Editing a nanobody against a Rieske domain protein

The target is a Rieske (2Fe-2S) domain protein from Jonesia.

Target sequence: MSLVLDTPLLSETATVCRVSDLEPGWGVAALLDWGSVALFRTVTGEVFAVDHRCACCGASVVARGIVGDRLVAGVRVPTVACPLHKHVFRLDTGECLTGAPAALPTVTVSVDGDDITIHRPSSV

Starting nanobody: QVQLQESGGGLVQPGGSLRLSCAASGFTGSIRGVGWFRQAPGKEREFVAASSWSGNTLNYADSVKGRFTISTDNAKNTVYLQMNSLNSGDTAVYYCAASYKQVVFRPRREDFDYWGQGTQVTVSS

Computed backbone of the complex, before any changes:
Amino acid sequence: MSLVLDTPLLSETATVCRVSDLEPGWGVAALLDWGSVALFRTVTGEVFAVDHRCACCGASVVARGIVGDRLVAGVRVPTVACPLHKHVFRLDTGECLTGAPAALPTVTVSVDGDDITIHRPSSV
Amino acid sequence: QVQLQESGGGLVQPGGSLRLSCAASGFTGSIRGVGWFRQAPGKEREFVAASSWSGNTLNYADSVKGRFTISTDNAKNTVYLQMNSLNSGDTAVYYCAASYKQVVFRPRREDFDYWGQGTQVTVSS
């Protein structure tokens, strides 16, 4: 058995709030030991999580973005608009609909009863 | 209309694994949520697992948490249920379900708009 300096292990999961804590139509920021996540509840009650850092400008502002929807190939998809540069990202895929060169990374969440648990992405 | 067809059911020993598939066809562009339910003889159809169509928002019944994994492959319009560590309590007909809503918060059978015909899973001792 070799002794190695322990690096702090990043949490694989974190329970951060209840679905009932999320205001429909709004986002909140969740701060984790590996990063920050923007959690959204849409006006129709859907839950999404994405990176809190905007893919277009790097600013940690996405949770304060404007939640909306857009028609994509005839299907209405939920979106968030960056509050600084107004780029619009799909909440389900992270795809930018307004031409930014990078997608907003999505983050996996699980719902257990009313509790929301964020799962650390493999890329972090 | 959306049509759902399950496959992959069968007979398996306790402790074994099985992977169910559910192929969606028809007007699939409106699907937002998918799930798996099961029904044992003499019991009500019960929730097993749900996922947003994109695969990023998940919910599992307590009885399967840690043993079952729901996943999606949107390019193939297919939903999967990986079942590990099976026991006799998992014996049931498994139904794939789809909704035009995400349906991951407190999923109920009436929240789903489309259903498959079911596939039998039998865990024999």

All structures and changes in binding described here are computed predictions, not measurements.

The first step, Q102Y in the nanobody's CDR3 (numbered sequentially along the chain), ranks far lower than the start. Q102 lies against target E46 and V47 and hydrogen bonds to the V47 backbone. Tyrosine keeps that bond but packs against target G45 and E46, while binder F105 trades target D114 for V111. The ring may be too bulky to fit without disturbing the loop. The start remains the working design.

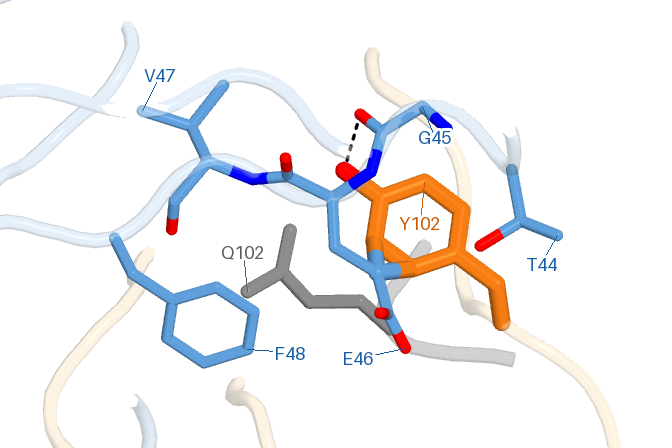
Q102Y beside target G45, E46 and V47, with the old side chain gray, the new one orange and target residues blue. Dashes in these pictures mark polar contacts in a single prediction; the text goes by what most predictions agree on, which may be fewer bonds.

Next, T57E in CDR2 is computed to be strongly unfavorable. T57 hydrogen bonds to the backbone of target V47 and rests against target V109. The glutamate variant has no reliable pose, so its contacts are unknown, but a long, charged side chain plausibly fits poorly between two valines.

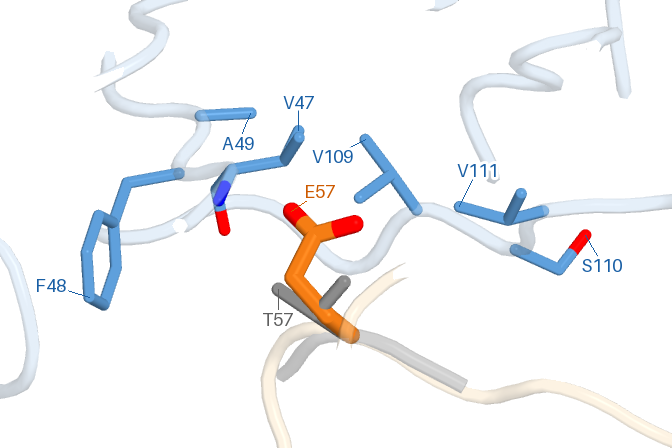
T57E overlaid on the working design's pose, near target V47, F48 and V109.

T57S, at the same position, also ranks far lower. Serine retains a hydroxyl that could reach the target V47 backbone, yet the complex cannot be modelled with confidence. The missing methyl group may be needed to pack against target V109 and keep the hydroxyl oriented.

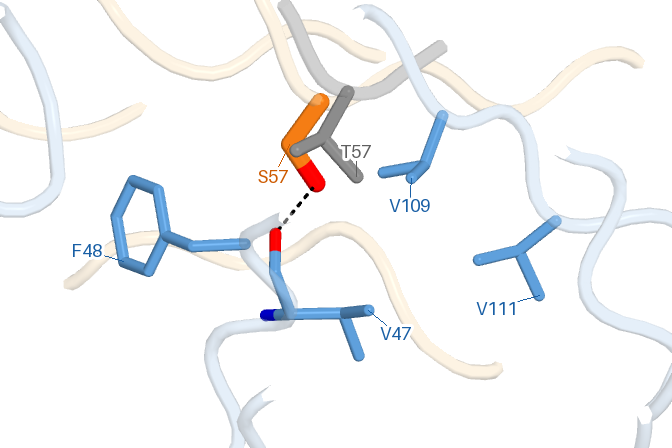
T57S with target V47, F48, V109 and V111.

In CDR1, G29F ranks much lower than the working design. Glycine only grazes target V75, and phenylalanine does no more, so the contacts don't explain the drop. One possibility is that the loop relies on a backbone shape that glycine adopts easily.

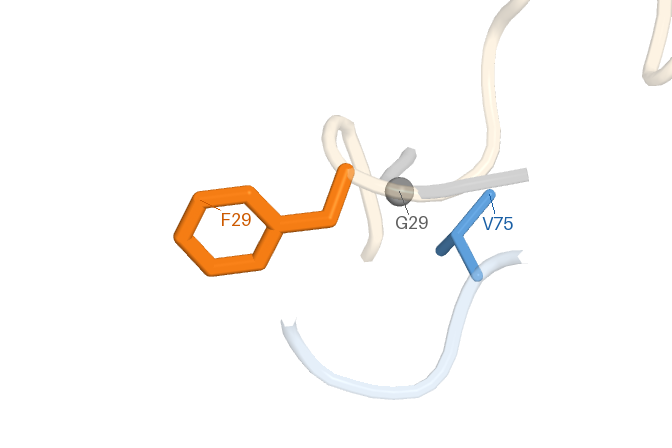
G29F next to target V75.

Back in CDR3, Q102M is computed to be highly unfavorable. Methionine is about as long as glutamine but has no amide to hydrogen bond with the target V47 backbone, and no trustworthy pose emerges. Matching the size of glutamine is apparently not enough.

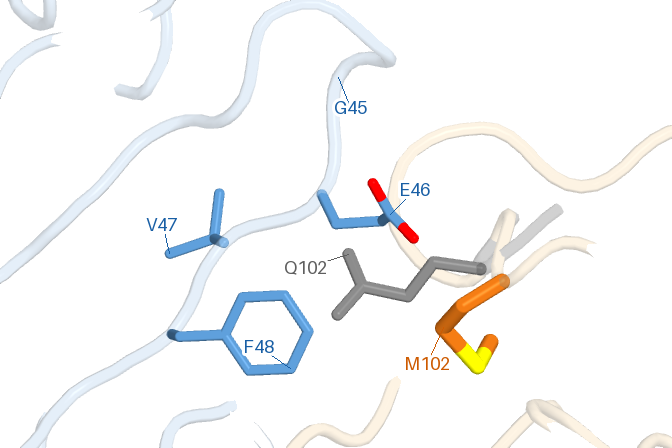
Q102M with target G45, E46, V47 and F48.

With T57H, the design ranks far lower. Histidine can form hydrogen bonds, but its ring probably needs more room than threonine occupies by target V47 and V109. That is an inference from the old contacts, since the variant's placement is uncertain.

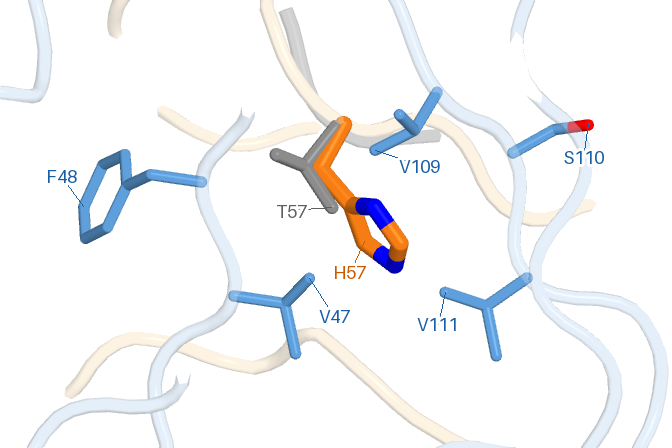
T57H superimposed on the working design's pose, beside target V47, V109 and V111.

Q102F comes out far lower in the ranking. The ring packs against target E46, F48, P78 and D92, while binder R32 picks up target V75 and binder N56 picks up target T106. However, the hydrogen bond to the target V47 backbone disappears, as do binder N59's bond to the target V111 backbone and binder F105's contact with target D114. The added packing does not seem to repay those losses.

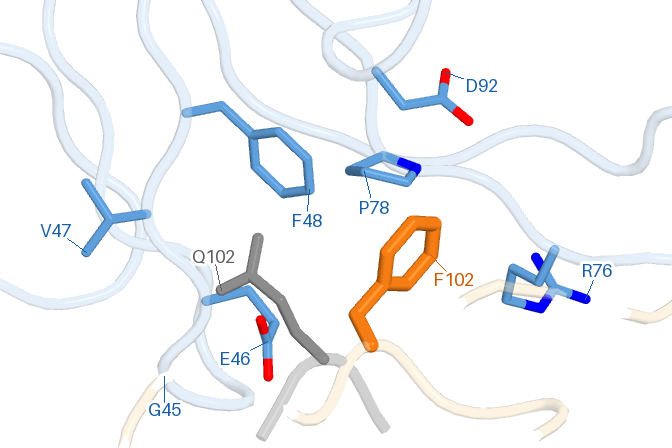
Q102F among target E46, V47, F48, P78 and D92.

The next step, L58V in CDR2, is computed to be very unfavorable. L58 pairs its backbone with target V109 and V111, as neighboring strands do in a sheet, and lays its side chain over target T108 and S110. Valine could in principle make the same backbone bonds, but it yields no dependable pose. Its shorter, branched side chain may cover that strand less well.

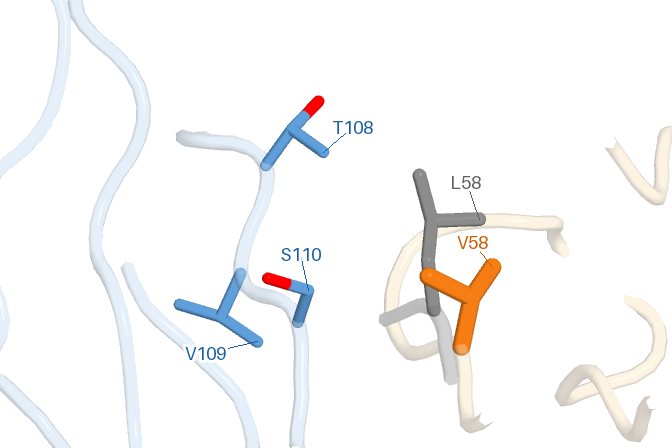
L58V alongside target T108, V109 and S110.

F112Y, in the binder's CDR3, ranks higher and is carried into the working design. Neither phenylalanine nor tyrosine holds a stable contact with the target here, so direct contacts offer no explanation. The added hydroxyl might help indirectly, by influencing how CDR3 sits on the nanobody.

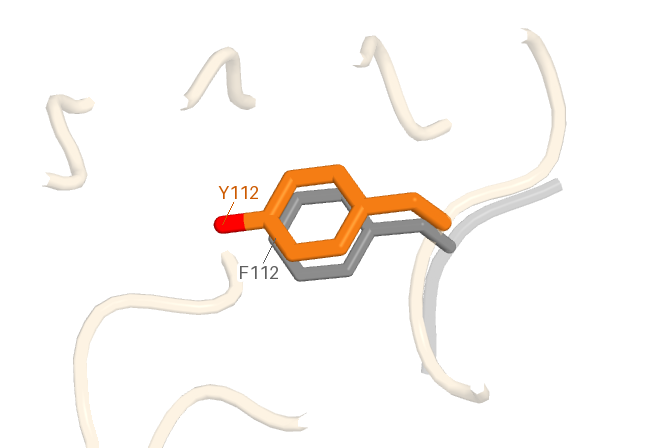
Binder edit F112Y, with no target residue near enough to draw.

Repeated on this background, Q102Y again ranks far lower. This time tyrosine packs against target E46, F48, P78 and D92, and hydrogen bonds to D92 in place of the V47 backbone. Binder R32 gains contact with target V75 but loses its salt bridge to target E46 and its bond to the target R76 backbone. Binder F105 also replaces binder V104 against target V111. Each aromatic tried at 102 has altered contacts elsewhere, which suggests that a ring is hard to accommodate.

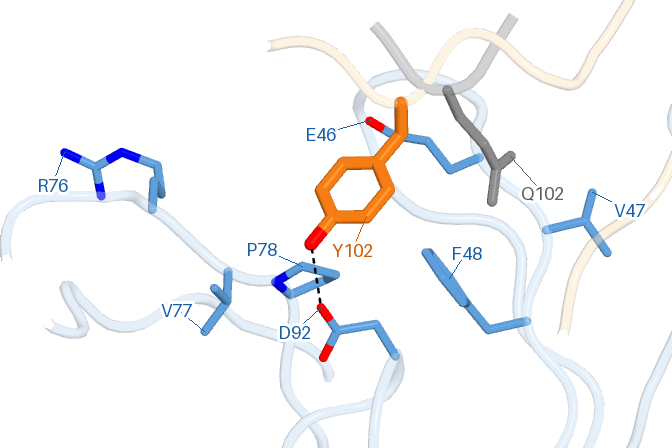
Q102Y with target E46, F48, R76, P78 and D92.

G29F, now in the presence of F112Y, is computed to be unfavorable. Where glycine only brushes target V75, the ring now settles against target A73 and V75. Even this hydrophobic contact brings no net gain, consistent with a cost to replacing glycine in the loop.

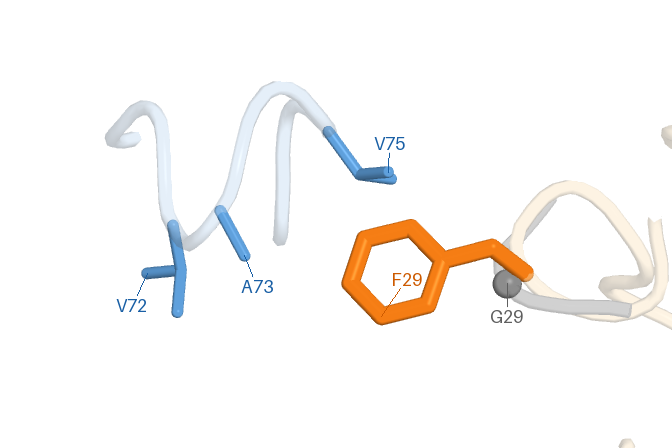
G29F near target V72, A73 and V75.

Another try of T57S ranks far below the working design. As before, threonine's contacts with target V47 and V109 give way to an unreliable pose. The same result on both backgrounds strengthens the case that the methyl group matters.

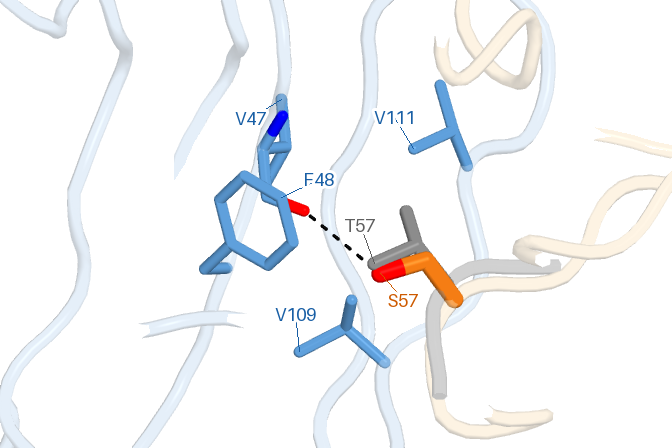
T57S on the F112Y background, with target V47, F48 and V109.

The CDR1 edit R32T is computed to be strongly unfavorable. Arginine forms a salt bridge with target E46 and a hydrogen bond to the target R76 backbone, whereas threonine makes no lasting contact. The pose shifts, bringing binder F105 against target E46. Binder L58 leaves target T108, binder Q102 loses its bond to target V47, and binder V104 leaves target V111. Arginine's reach and charge probably help set the orientation of the whole nanobody.

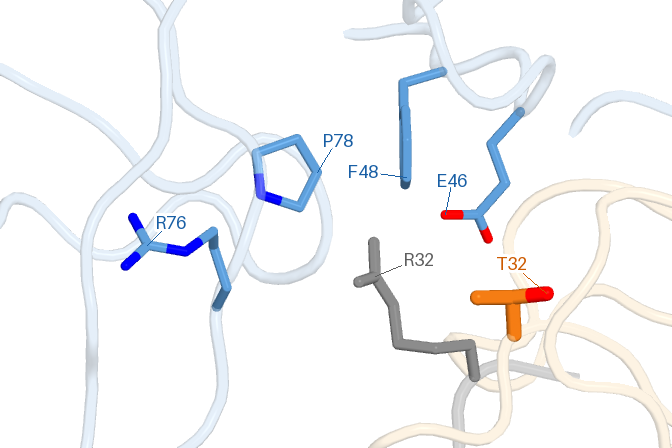
R32T with target E46, F48, R76 and P78.

F105Y in CDR3 is computed to be favorable, and it joins F112Y in the working design. Tyrosine preserves phenylalanine's packing against target V19 and D114 and adds a hydrogen bond to D114. That bond is the likely source of the gain: a ring already lying beside an aspartate acquires a donor with little change in shape.

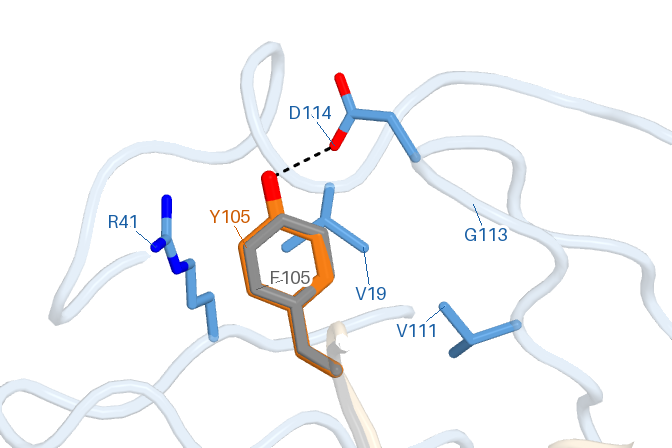
F105Y beside target V19, R41 and D114.

N56V, in CDR2, ranks far lower. The backbone pairing with target V109 survives and valine touches target F48, but asparagine's hydrogen bond to the target D92 backbone is gone. Hydrophobic contact appears to be a poor substitute for a polar link here.

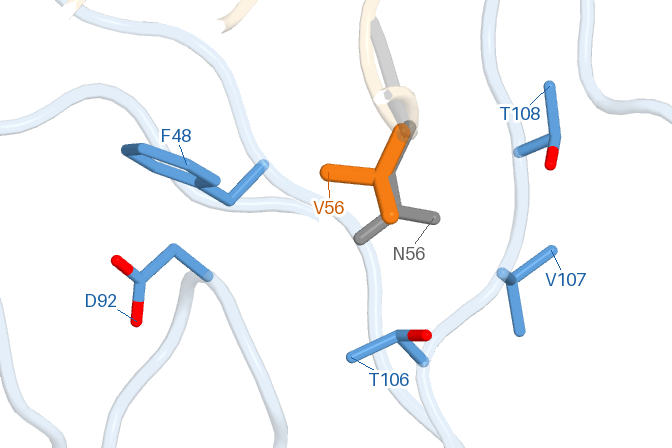
N56V with target F48, D92, T106 and T108.

Nearby, S54N ranks lower than the working design. Like serine, asparagine sits against target D92 and hydrogen bonds to its backbone. The difference appears at binder N56, which switches its hydrogen bond from the target D92 backbone to target T108. The larger residue at 54 may be crowding its neighbor out of a better arrangement.

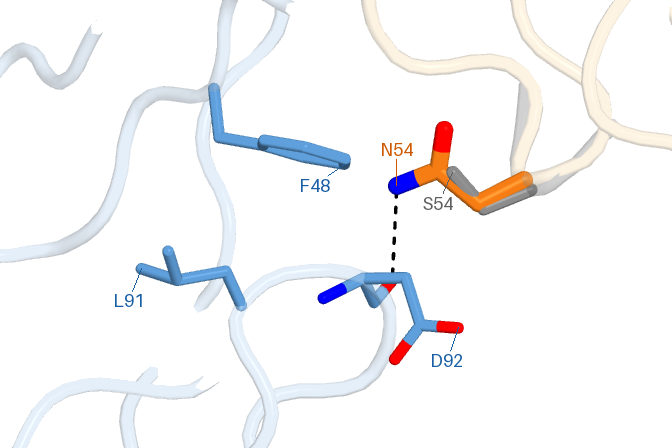
S54N next to target F48, L91 and D92.

T57D is computed to be highly unfavorable. In the working design, threonine packs against both target V47 and V109 while bonding to the V47 backbone, and with aspartate the nanobody cannot be placed reliably. Aspartate is shorter than glutamate, but it would still put a charge between two valines, and its carboxylate cannot donate a hydrogen bond. Together with the serine and histidine results, this points to a spot that needs threonine's small size, hydroxyl and methyl all at once.

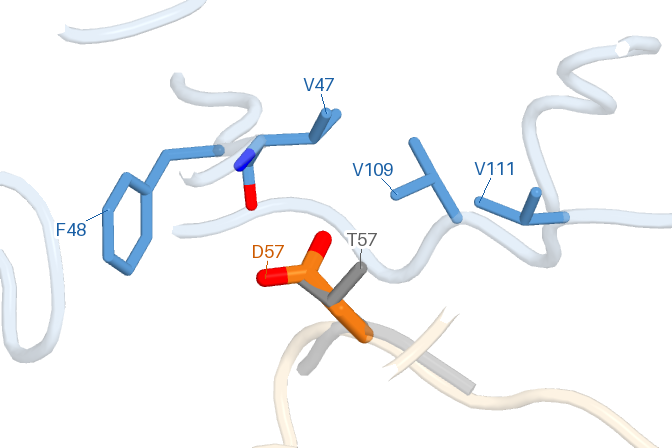
T57D laid onto the working design's pose, with target V47, F48, V109 and V111.

N56R ranks about level with the working design and is not carried forward. Arginine keeps the backbone pairing with target V109 and exchanges the bond to target D92 for hydrogen bonds and packing with target T106 and T108. Meanwhile, binder S54 loses its bond to the target D92 backbone, and binder T57 stops packing against target V47. Gains and losses seem to cancel, and the contrast with valine suggests that this position needs a side chain able to hydrogen bond.

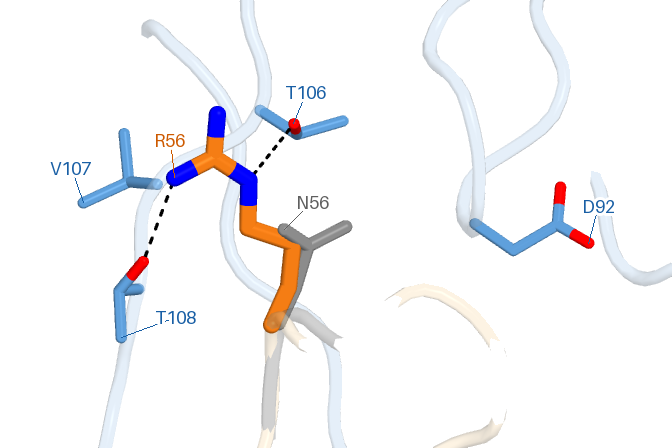
N56R beside target D92, T106 and T108.

The best design overall is the starting nanobody with F105Y/F112Y. It ranks far higher than the start, and its interface is predicted with confidence.

Final nanobody: QVQLQESGGGLVQPGGSLRLSCAASGFTGSIRGVGWFRQAPGKEREFVAASSWSGNTLNYADSVKGRFTISTDNAKNTVYLQMNSLNSGDTAVYYCAASYKQVVYRPRREDYDYWGQGTQVTVSS

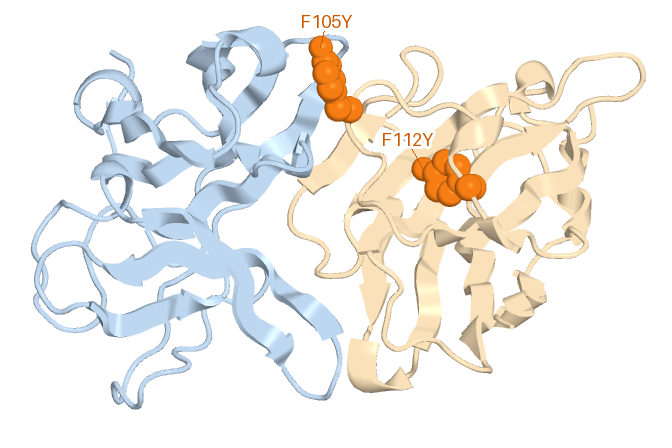
The whole final complex, with the target pale blue, the binder pale orange and the side chains changed by F105Y/F112Y as orange spheres.

Against this target, the predictions favor a binder whose CDR2 runs along the strand holding target V109 and V111, attached by backbone pairing at binder positions 56 and 58 and a hydrogen bond from binder N59. Within that loop they prefer a small serine at 54, a hydrogen-bonding side chain such as asparagine or arginine at 56, threonine at 57 and leucine at 58. In the other loops they favor a long arginine at 32 reaching the target R76 backbone, glutamine at 102 bonding to the target V47 backbone, and tyrosine at 105 packing against target V19 while bonding to target D114. Tyrosine is also preferred at binder position 112, for reasons the contacts do not reveal.

The predictions argue against charge, added bulk or loss of the methyl at binder position 57, shorter side chains at 32 or 58, and a larger one at 54. They also disfavor valine at 56, phenylalanine at 29, and methionine or an aromatic ring at 102. Trading a hydrogen bond to the target backbone for more hydrophobic packing consistently ranks lower, whereas the one favorable edit in direct contact with the target keeps the existing packing and adds a hydrogen bond to it.